The target was ribosomal RNA small subunit methyltransferase A, a bacterial enzyme that methylates the RNA of the small ribosomal subunit. The site combined helical surfaces with loops rich in lysine and arginine, and the binder was a nanobody.

Target sequence: MSTAPSTGDQPPNADDLPRAKRSLGQNFLVDPNTIRAIIGALRASPGDRVFEIGPGRGALTEEMLGQGLEVSVLEKDRVLARYLADRHPQLRVIVGDAMQFAWEGIRGDWRVIGNLPYNVASPIIWDLVARTPAARRMVFTVQKEVAQRLCAAPGSRAYGALSVWVQTFAGVHYERTLGGNVFRPRPKVDSAVVSLDPAGRSLSQAQQEALGQVLRVCFQKRRKQLGSILKSVWSPELEAWLEAQGLDRRVRPEALSPEAFLELARLVGGKI

Starting nanobody: EVQLVESGGGLVQAGGSLRLSCVASGIDIEDDELAWYRQPPGNERDWVATINPDGTKYADSVKGRFTVSRDNAKNTLYLQMNSLEPEDTATYYCWDDYLIIWGQGTLVTVSS

A model of the two together, with the target as the first chain:
Amino acid sequence: MSTAPSTGDQPPNADDLPRAKRSLGQNFLVDPNTIRAIIGALRASPGDRVFEIGPGRGALTEEMLGQGLEVSVLEKDRVLARYLADRHPQLRVIVGDAMQFAWEGIRGDWRVIGNLPYNVASPIIWDLVARTPAARRMVFTVQKEVAQRLCAAPGSRAYGALSVWVQTFAGVHYERTLGGNVFRPRPKVDSAVVSLDPAGRSLSQAQQEALGQVLRVCFQKRRKQLGSILKSVWSPELEAWLEAQGLDRRVRPEALSPEAFLELARLVGGKI
Amino acid sequence: EVQLVESGGGLVQAGGSLRLSCVASGIDIEDDELAWYRQPPGNERDWVATINPDGTKYADSVKGRFTVSRDNAKNTLYLQMNSLEPEDTATYYCWDDYLIIWGQGTLVTVSS
Repeated sequence: MSTAPSTGDQPPNADDLPRAKRSLGQNFLVDPNTIRAIIGALRASPGDRVFEIGPGRGALTEEMLGQGLEVSVLEKDRVLARYLADRHPQLRVIVGDAMQFAWEGIRGDWRVIGNLPYNVASPIIWDLVARTPAARRMVFTVQKEVAQRLCAAPGSRAYGALSVWVQTFAGVHYERTLGGNVFRPRPKVDSAVVSLDPAGRSLSQAQQEALGQVLRVCFQKRRKQLGSILKSVWSPELEAWLEAQGLDRRVRPEALSPEAFLELARLVGGKI
Repeated sequence: EVQLVESGGGLVQAGGSLRLSCVASGIDIEDDELAWYRQPPGNERDWVATINPDGTKYADSVKGRFTVSRDNAKNTLYLQMNSLEPEDTATYYCWDDYLIIWGQGTLVTVSS
């Protein structure tokens, strides 16, 4: 016998649903086709475990439960968390802040999904990818501009610190653009769906600090040639490393791949 | 060292004002999207205000009372807080969204 749906009662009246809170960046997904497309990007099968960040009113949550996925959710808004726990007894609901969550506790073969609050999407994704190397796949809805930064290739206008950091830990794919009409309330800007395929890479805390410092120094908006940026720490070893790649001190940081930045951090880490 | 350092916090009576500063060192924050967050005692970190080249945005709870601004020559982000209420009591953090870095925080306590 399959899990029976709830009783045949009509969906809750709109007045019964928790209201969006702008201070938490809540834009709720309301379009069924979009909800299914986002979940489809997880490439999950019945019985797979999914951790959802910011379930809101449960649009993704309810569809995933209906597909037989084992869902756990992290929700900062206590009213929304209580609402979801009351409606879905099988759902594991954790009240907490994704910016301060102990992501290392998510172990094993998990998928991650979230319609992320736009004002905190970047810090959440930055933290998450470094701390969940064992995750199977991740799917996020973010502002389109953030998606472009996540997916940007070396040399492109959007390529920067976020691009290199996330791409160090995962393959990143731009899945689709979402218009504002699929959300309530309607956001001011377009959104996008991105997927991440973690590479299983683990960096020590010291390695992460070194990489982060190099990226921040290199990707300042008034950035210059690498030789100028790293003048105080320039060495024959760094010069030789560039020469082996057909480059020299005139190269600009945006031309370097994420792999190149990881090696650069090894060469100059701790010295900046 | 690359860092953001907040200052200007302290104890203030309800109705009073404070000006917070966030000074960047080791990095240039000109034209970055910058933000203030706050973490009330025993609670999660909440967004307060954002500034970028296109303008400013504010959380509903602070609109009309708080003003975010920047001084690129001093490499500094500011938060002017007026008409303070006890509910504004929190540690305030600055954030650079382009470079993905947090400040260390400065405590604001508003007494009734």

Residues are numbered sequentially along each chain, not by an antibody scheme. Every structure and change in binding described here was computed, not measured. Each trial modified the reference, meaning the best design up to that point.

## Trial 1: CDR3

Modelling Y98D + I100Q suggested far poorer binding to the target. The binder's Tyr98 had hydrogen-bonded to the backbone of target Phe219 and leaned on Lys221, while its Ile100 lay against target Trp126 and Leu162. The variant could not be placed reliably. Trading a ring and a greasy side chain for polar groups may have removed too much nonpolar contact.

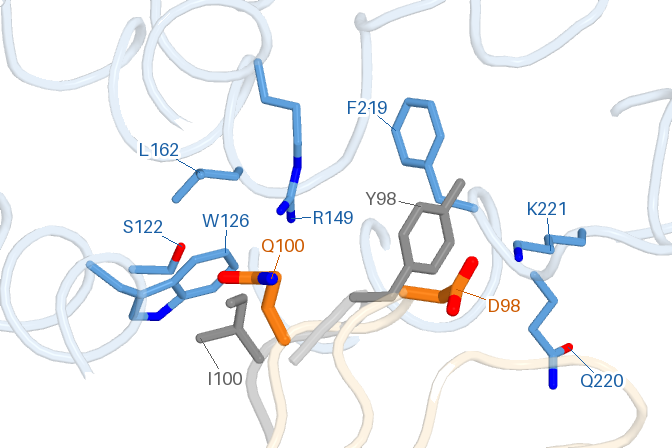
Y98D + I100Q near target Trp126, Leu162, Phe219 and Lys221, with old side chains gray, new ones orange and target residues blue. The close-ups each come from a single predicted structure, whose polar contacts are dashed; the text follows the consensus of the predictions, so the two can differ.

## Trial 2: CDR3

In terms of predicted binding, L99A + I101F was a large step backward from the reference. Both original CDR3 residues had rested on target Arg216, with Leu99 also hydrogen-bonding to it through the backbone. No dependable complex emerged. Alanine could have left a gap, or phenylalanine could have crowded the arginine.

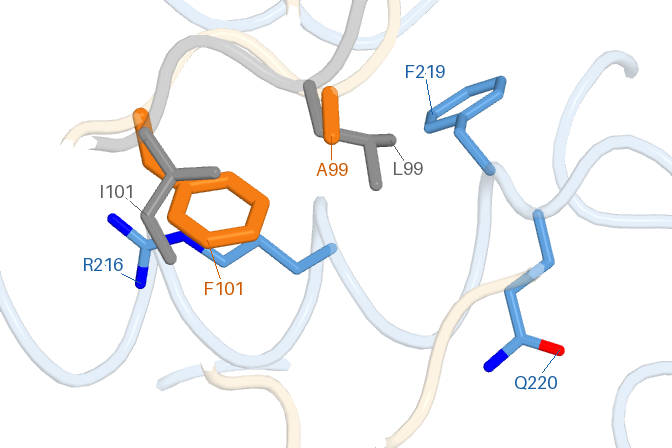
L99A + I101F beside target Arg216, Phe219 and Gln220.

## Trial 3: CDR1 and CDR3

With D28H + I101W, modelled binding went down sharply. Asp28 in CDR1 had formed a salt bridge with target Arg222 and a backbone hydrogen bond to Gln220. Histidine gave up the negative charge, and tryptophan put a bulky ring where Ile101 had met target Arg216. Either might explain why the binding position became uncertain.

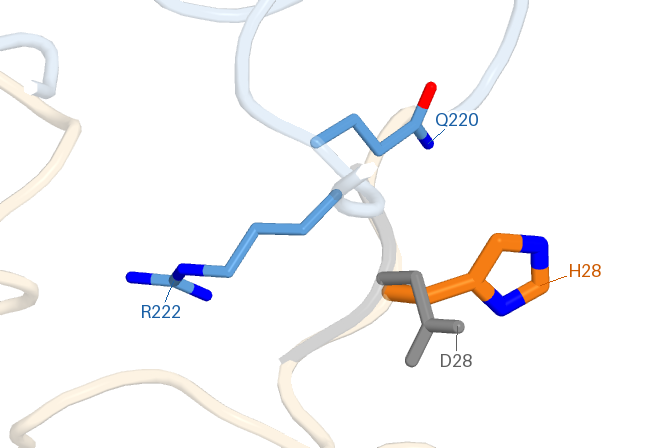
D28H beside target Gln220 and Arg222.

## Trial 4: CDR1 and CDR2

Put simply, I27V + D54R was predicted to make this binder stick more tightly. The shorter Val27 in CDR1 stayed against target Gln220 but left Arg216, and the binder's Val2 gained a backbone hydrogen bond to target Gln213. Position 54 in CDR2 had no lasting contact before or after, so the contacts explained little. Both substitutions entered the reference.

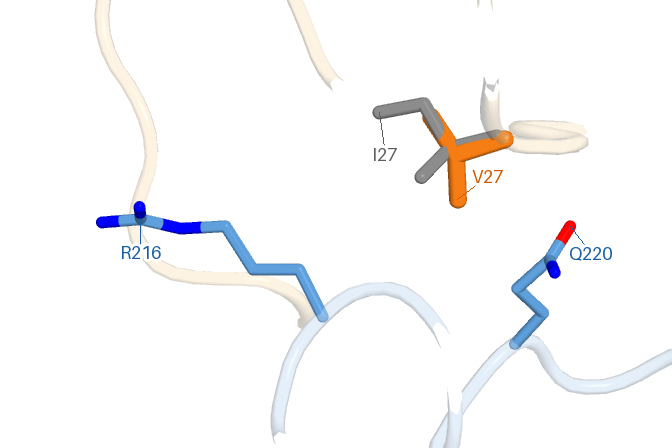
I27V beside target Arg216 and Gln220.

## Trial 5: CDR1 and CDR3

The calculations for V27N + I100M + I101M predicted better binding. Asn27 remained against target Gln220, and Met101 against Arg216. Met100 kept isoleucine's contacts with target Trp126, Leu162 and Arg216 and also reached Ser122, perhaps because its flexible, unbranched chain followed the surface better.

Elsewhere, the binder's Val2 exchanged side-chain contact with target Gln213 for Val217, and its Asp28 lost the hydrogen bond to Gln220. All three substitutions were carried forward, their separate contributions unknown.

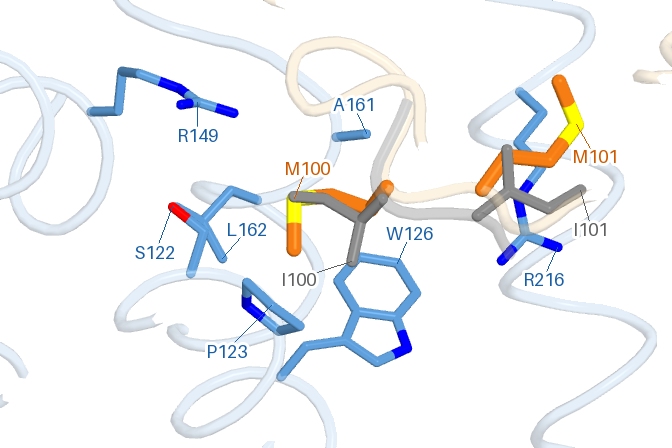
I100M + I101M near target Ser122, Trp126, Leu162 and Arg216.

## Trial 6: CDR3

For predicted binding, Y98W + L99F was a major setback. In the reference, the binder's Tyr98 lay against target Phe219 and Arg222, and its Leu99 against Arg216 and Phe219. With both enlarged, the model found no convincing arrangement, possibly because neighboring rings of that size did not fit.

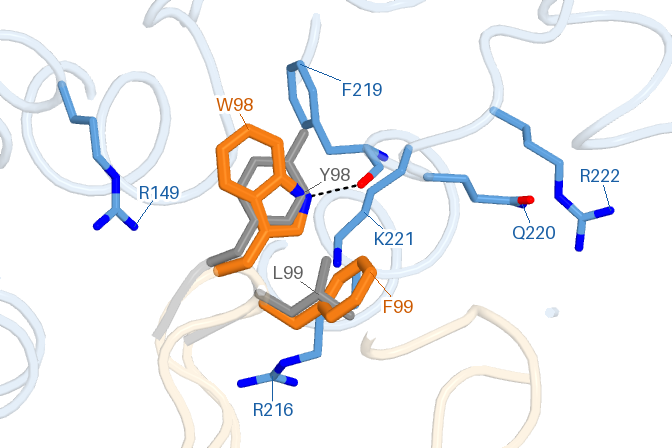
Y98W + L99F near target Arg216, Phe219 and Arg222.

## Trial 7: CDR1 and CDR3

With D28N + L99F, computed binding fell steeply. The binder's Asp28 by now formed a salt bridge with target Lys221, which neutral asparagine could not reproduce. Phenylalanine again replaced the leucine beside target Arg216 and Phe219. The complex was too uncertain to show which change mattered.

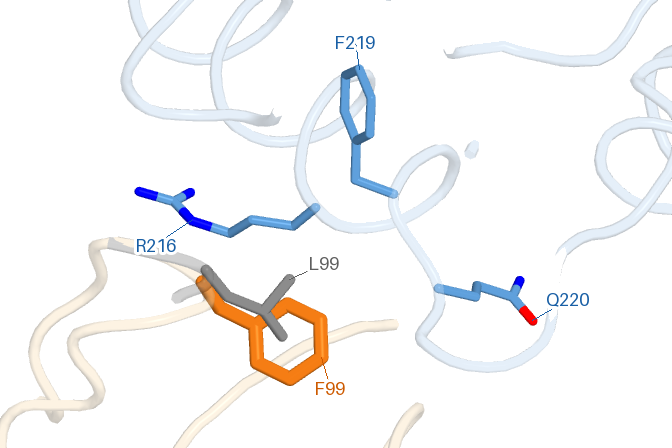
L99F beside target Arg216, Phe219 and Gln220.

## Trial 8: CDR1 and CDR3

In short, G26N + W95E + L99V was expected to make the binder hold much less tightly, and it yielded no trustworthy placement. The binder's Gly26 had only grazed target Gln220, but Trp95 had covered target Pro123. Glutamate put a charge by that nonpolar ring, while valine shortened the side chain facing target Arg216 and Phe219. Both were plausible costs.

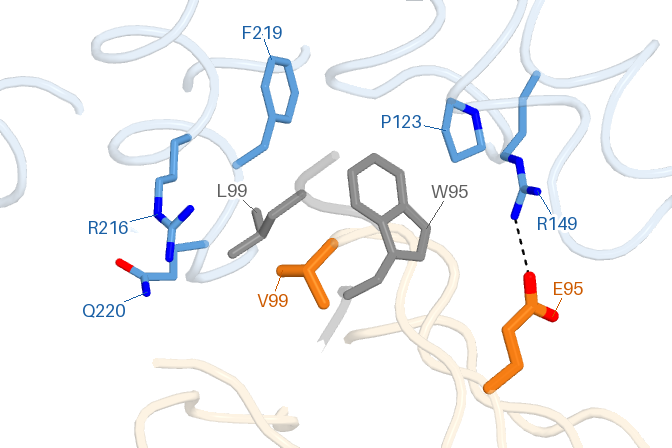
L99V + W95E near target Pro123, Arg216 and Phe219.

## Trial 9: CDR1 and CDR3

Modelling D28S + L99F + M101I pointed to far poorer binding. Ser28 replaced the salt bridge to target Lys221 with a backbone hydrogen bond. Phe99 lay against that lysine, abandoning leucine's contacts with target Arg216 and Phe219, while Ile101 still met Arg216.

Some contacts formed elsewhere, but the binder's Asn27 left target Gln220 and its Tyr37 left target Met99. The ring at position 99 seemed unable to take leucine's place.

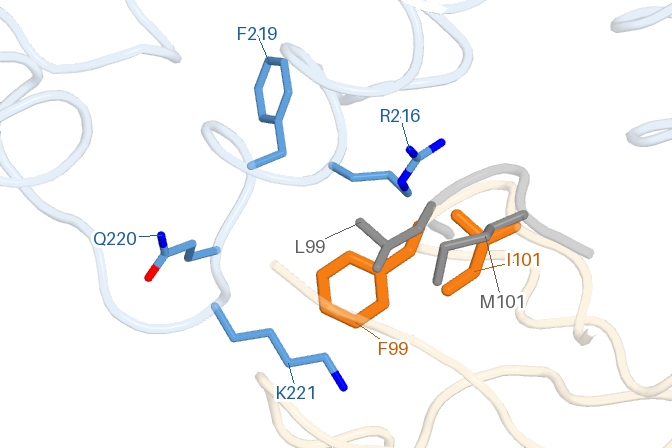
L99F + M101I near target Arg216, Phe219 and Lys221.

## Trial 10: CDR2 and CDR3

As a predicted binder, K57Q + M100K fell far behind the reference, with no reliable binding position. Lys57 in CDR2 had only brushed target Asn119, whereas Met100 in CDR3 had nestled against target Ser122, Trp126 and Leu162. A positive charge in that largely nonpolar spot was the likelier problem.

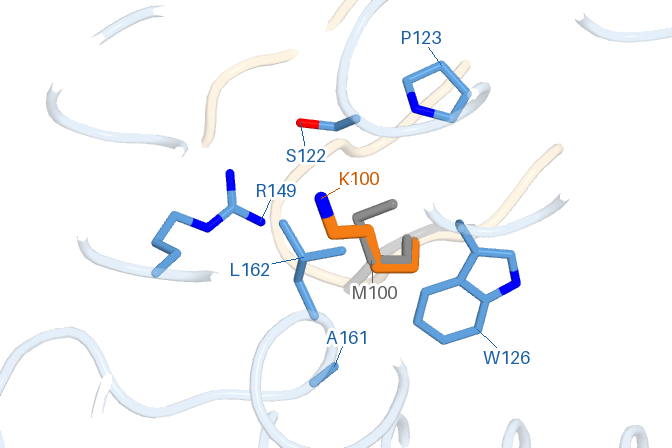
M100K laid onto the earlier design's pose, near target Ser122, Trp126 and Leu162.

## Trial 11: CDR3

With D97N + L99I, predicted binding dropped a long way. The binder's Asp97 had formed a salt bridge with target Arg149 and a hydrogen bond to Ser122. Asn97 retained only the backbone bond to Arg149. Ile99 still touched target Arg216 but lost the backbone bond to it and the contact with Phe219. These conservative swaps suggested that charge, branching or both mattered here.

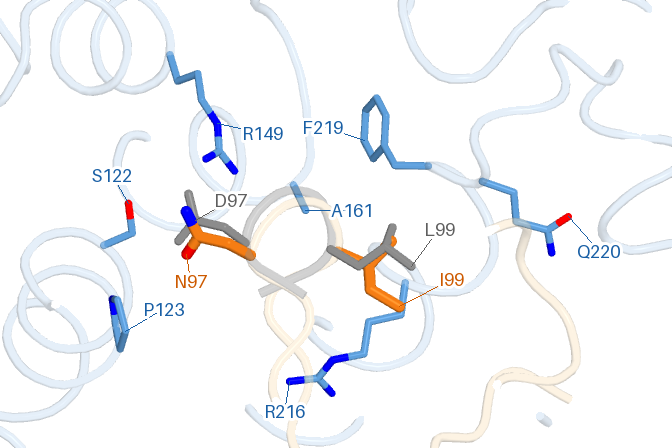
D97N + L99I near target Ser122, Arg149, Arg216 and Phe219.

## Trial 12: CDR2 and CDR3

Put simply, K57M + W95L made the binder stick more tightly in the model. Met57, like lysine, only skimmed target Asn119, and Leu95 made less contact with target Pro123 than tryptophan had.

The gains came elsewhere: the binder's Asn27 and Glu30 formed hydrogen bonds with target Lys221, and its Asp60 met target Ser23. Meanwhile, binder Leu99 lost its backbone bond to target Arg216, and Met100 left Leu162. The smaller residue at 95 may have let the nanobody settle differently. This pair joined the reference.

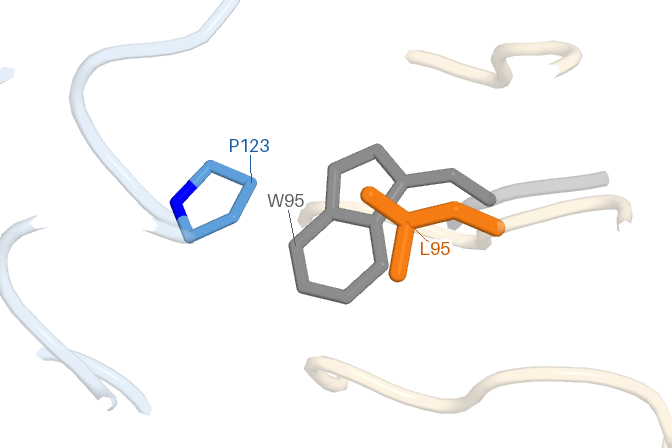
W95L beside target Pro123.

## Trial 13: CDR1

For G26W + D32Y, the calculations predicted much weaker binding. Trp26 rested on target Gln220, which glycine had hardly reached. However, Tyr32 gave up aspartate's salt bridge to target Lys221 for a glancing contact with Phe219, and the binder's Asn27 and Asp28 lost their hydrogen bonds to Lys221. The added aromatic surface apparently did not compensate for that polar network.

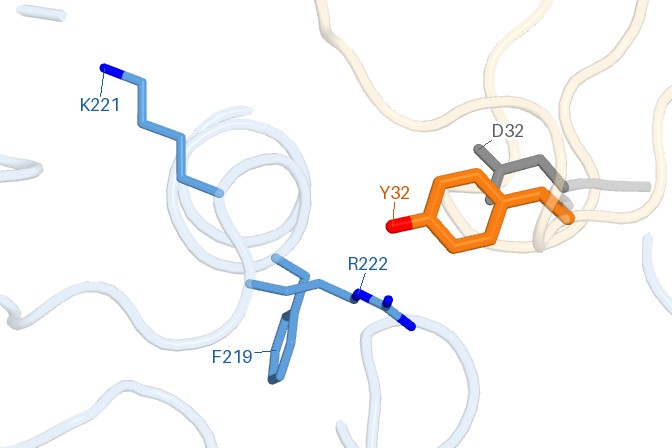
D32Y near target Phe219, Lys221 and Arg222.

## Trial 14: CDR3

In terms of computed binding, L95W + M100Q was a large step backward. Trp95 restored the fuller contact with target Pro123. Gln100 hydrogen-bonded to target Ser122, kept Trp126 and reached Leu162, but lost methionine's contact with Pro123.

Despite some gains elsewhere, the binder's Asn27, Asp28 and Glu30 all lost hydrogen bonds to target Lys221. Tryptophan may have reversed the settling proposed in trial 12, and glutamine probably paid a price for burying its amide.

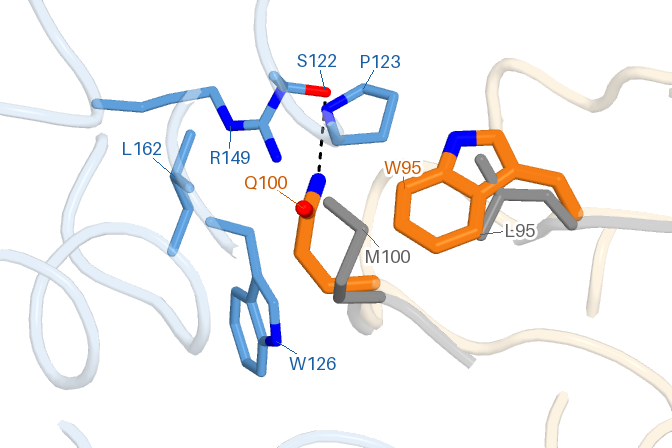
M100Q + L95W near target Ser122, Pro123, Trp126 and Leu162.

## Trial 15: CDR1 and CDR3

With N27Y + D97L, predicted binding went down. Tyr27 stayed against target Gln220 but lost asparagine's bond to the Lys221 backbone. Leu97 touched target Pro123 and kept the backbone bond to Arg149, without the salt bridge. The nanobody shifted, and its Asp28, Glu30 and Asp32 also lost their links to Lys221. The new nonpolar contact seemed a poor trade for these polar ones.

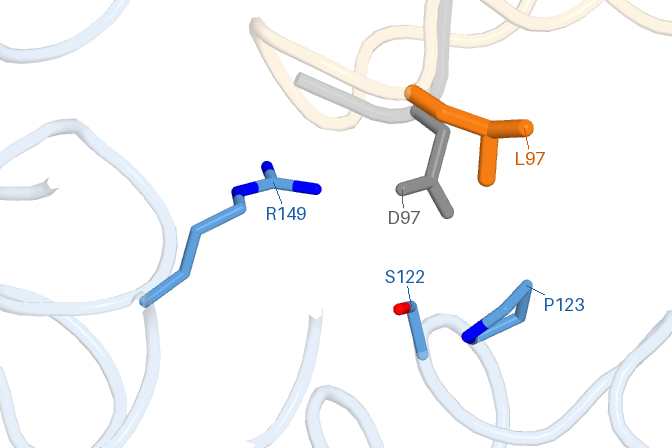
D97L near target Ser122, Pro123 and Arg149.

## Trial 16: CDR2 and CDR3

Simply put, A59G + M101A was predicted to loosen the binder's hold greatly. Position 59 in CDR2 stayed in faint contact with target Ser23, with glycine also grazing Leu24. Ala101 still touched target Arg216, but the binder's Val2 left target Val217, and its Asn27 and Asp28 lost their bonds to Lys221. Less support from alanine or extra flexibility from glycine could have been responsible.

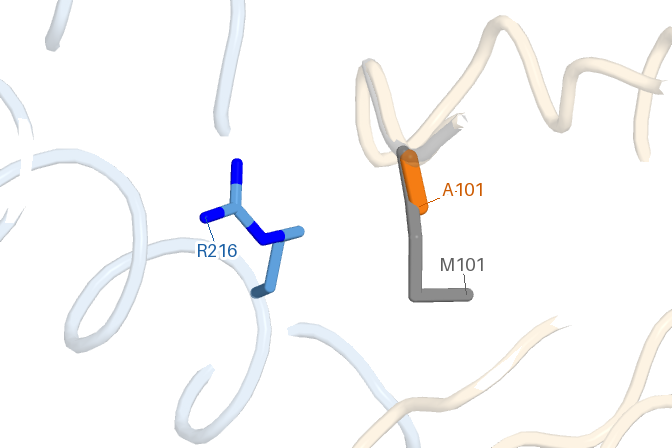
M101A beside target Arg216.

## The best design

The best design came from trial 12 and was predicted to bind far better than the start, with a confidently modelled interface. It carried I27N + D54R + K57M + W95L + I100M + I101M. In its final model, the binder's Arg54 formed a salt bridge with target Glu145, a contact not evident when it was introduced.

Final nanobody: EVQLVESGGGLVQAGGSLRLSCVASGNDIEDDELAWYRQPPGNERDWVATINPRGTMYADSVKGRFTVSRDNAKNTLYLQMNSLEPEDTATYYCLDDYLMMWGQGTLVTVSS

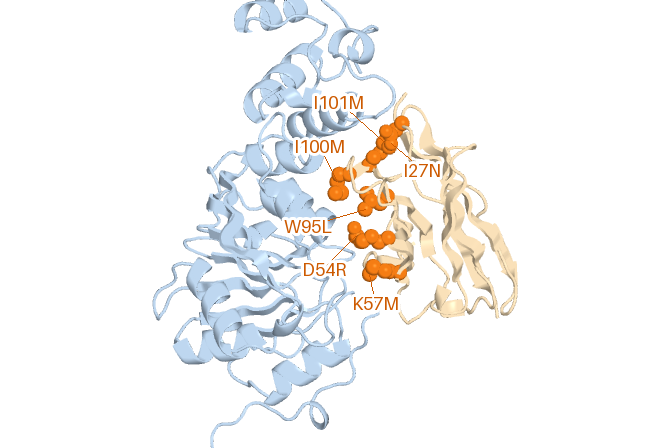
The whole final complex, with the target pale blue, the binder pale orange and side chains that differ from the start as orange spheres.

## What this target wants

The predictions favored a nonpolar stretch of CDR3 flanked by polar anchors, though substitutions always came in groups, so individual preferences remain inferences. The favored stretch had Leu99 against target Arg216 and Phe219, Met100 against target Ser122, Pro123 and Trp126, and Met101 along Arg216. Leucine accompanied better results than tryptophan at binder position 95.

For anchors, the models favored the binder's Asp97 paired with target Arg149, and a polar, acidic CDR1 with Asn27, Asp28, Glu30 and Asp32 gathered around target Lys221. Untested framework residues completed the interface, with binder Tyr37 and Trp47 against target Val120 and binder Asp46 paired with target Lys76.

The predictions argued against removing the binder's negative charges at 28, 32 or 97, replacing Tyr98 or Leu99, putting glutamine or lysine at 100, and placing alanine or an aromatic ring at 101.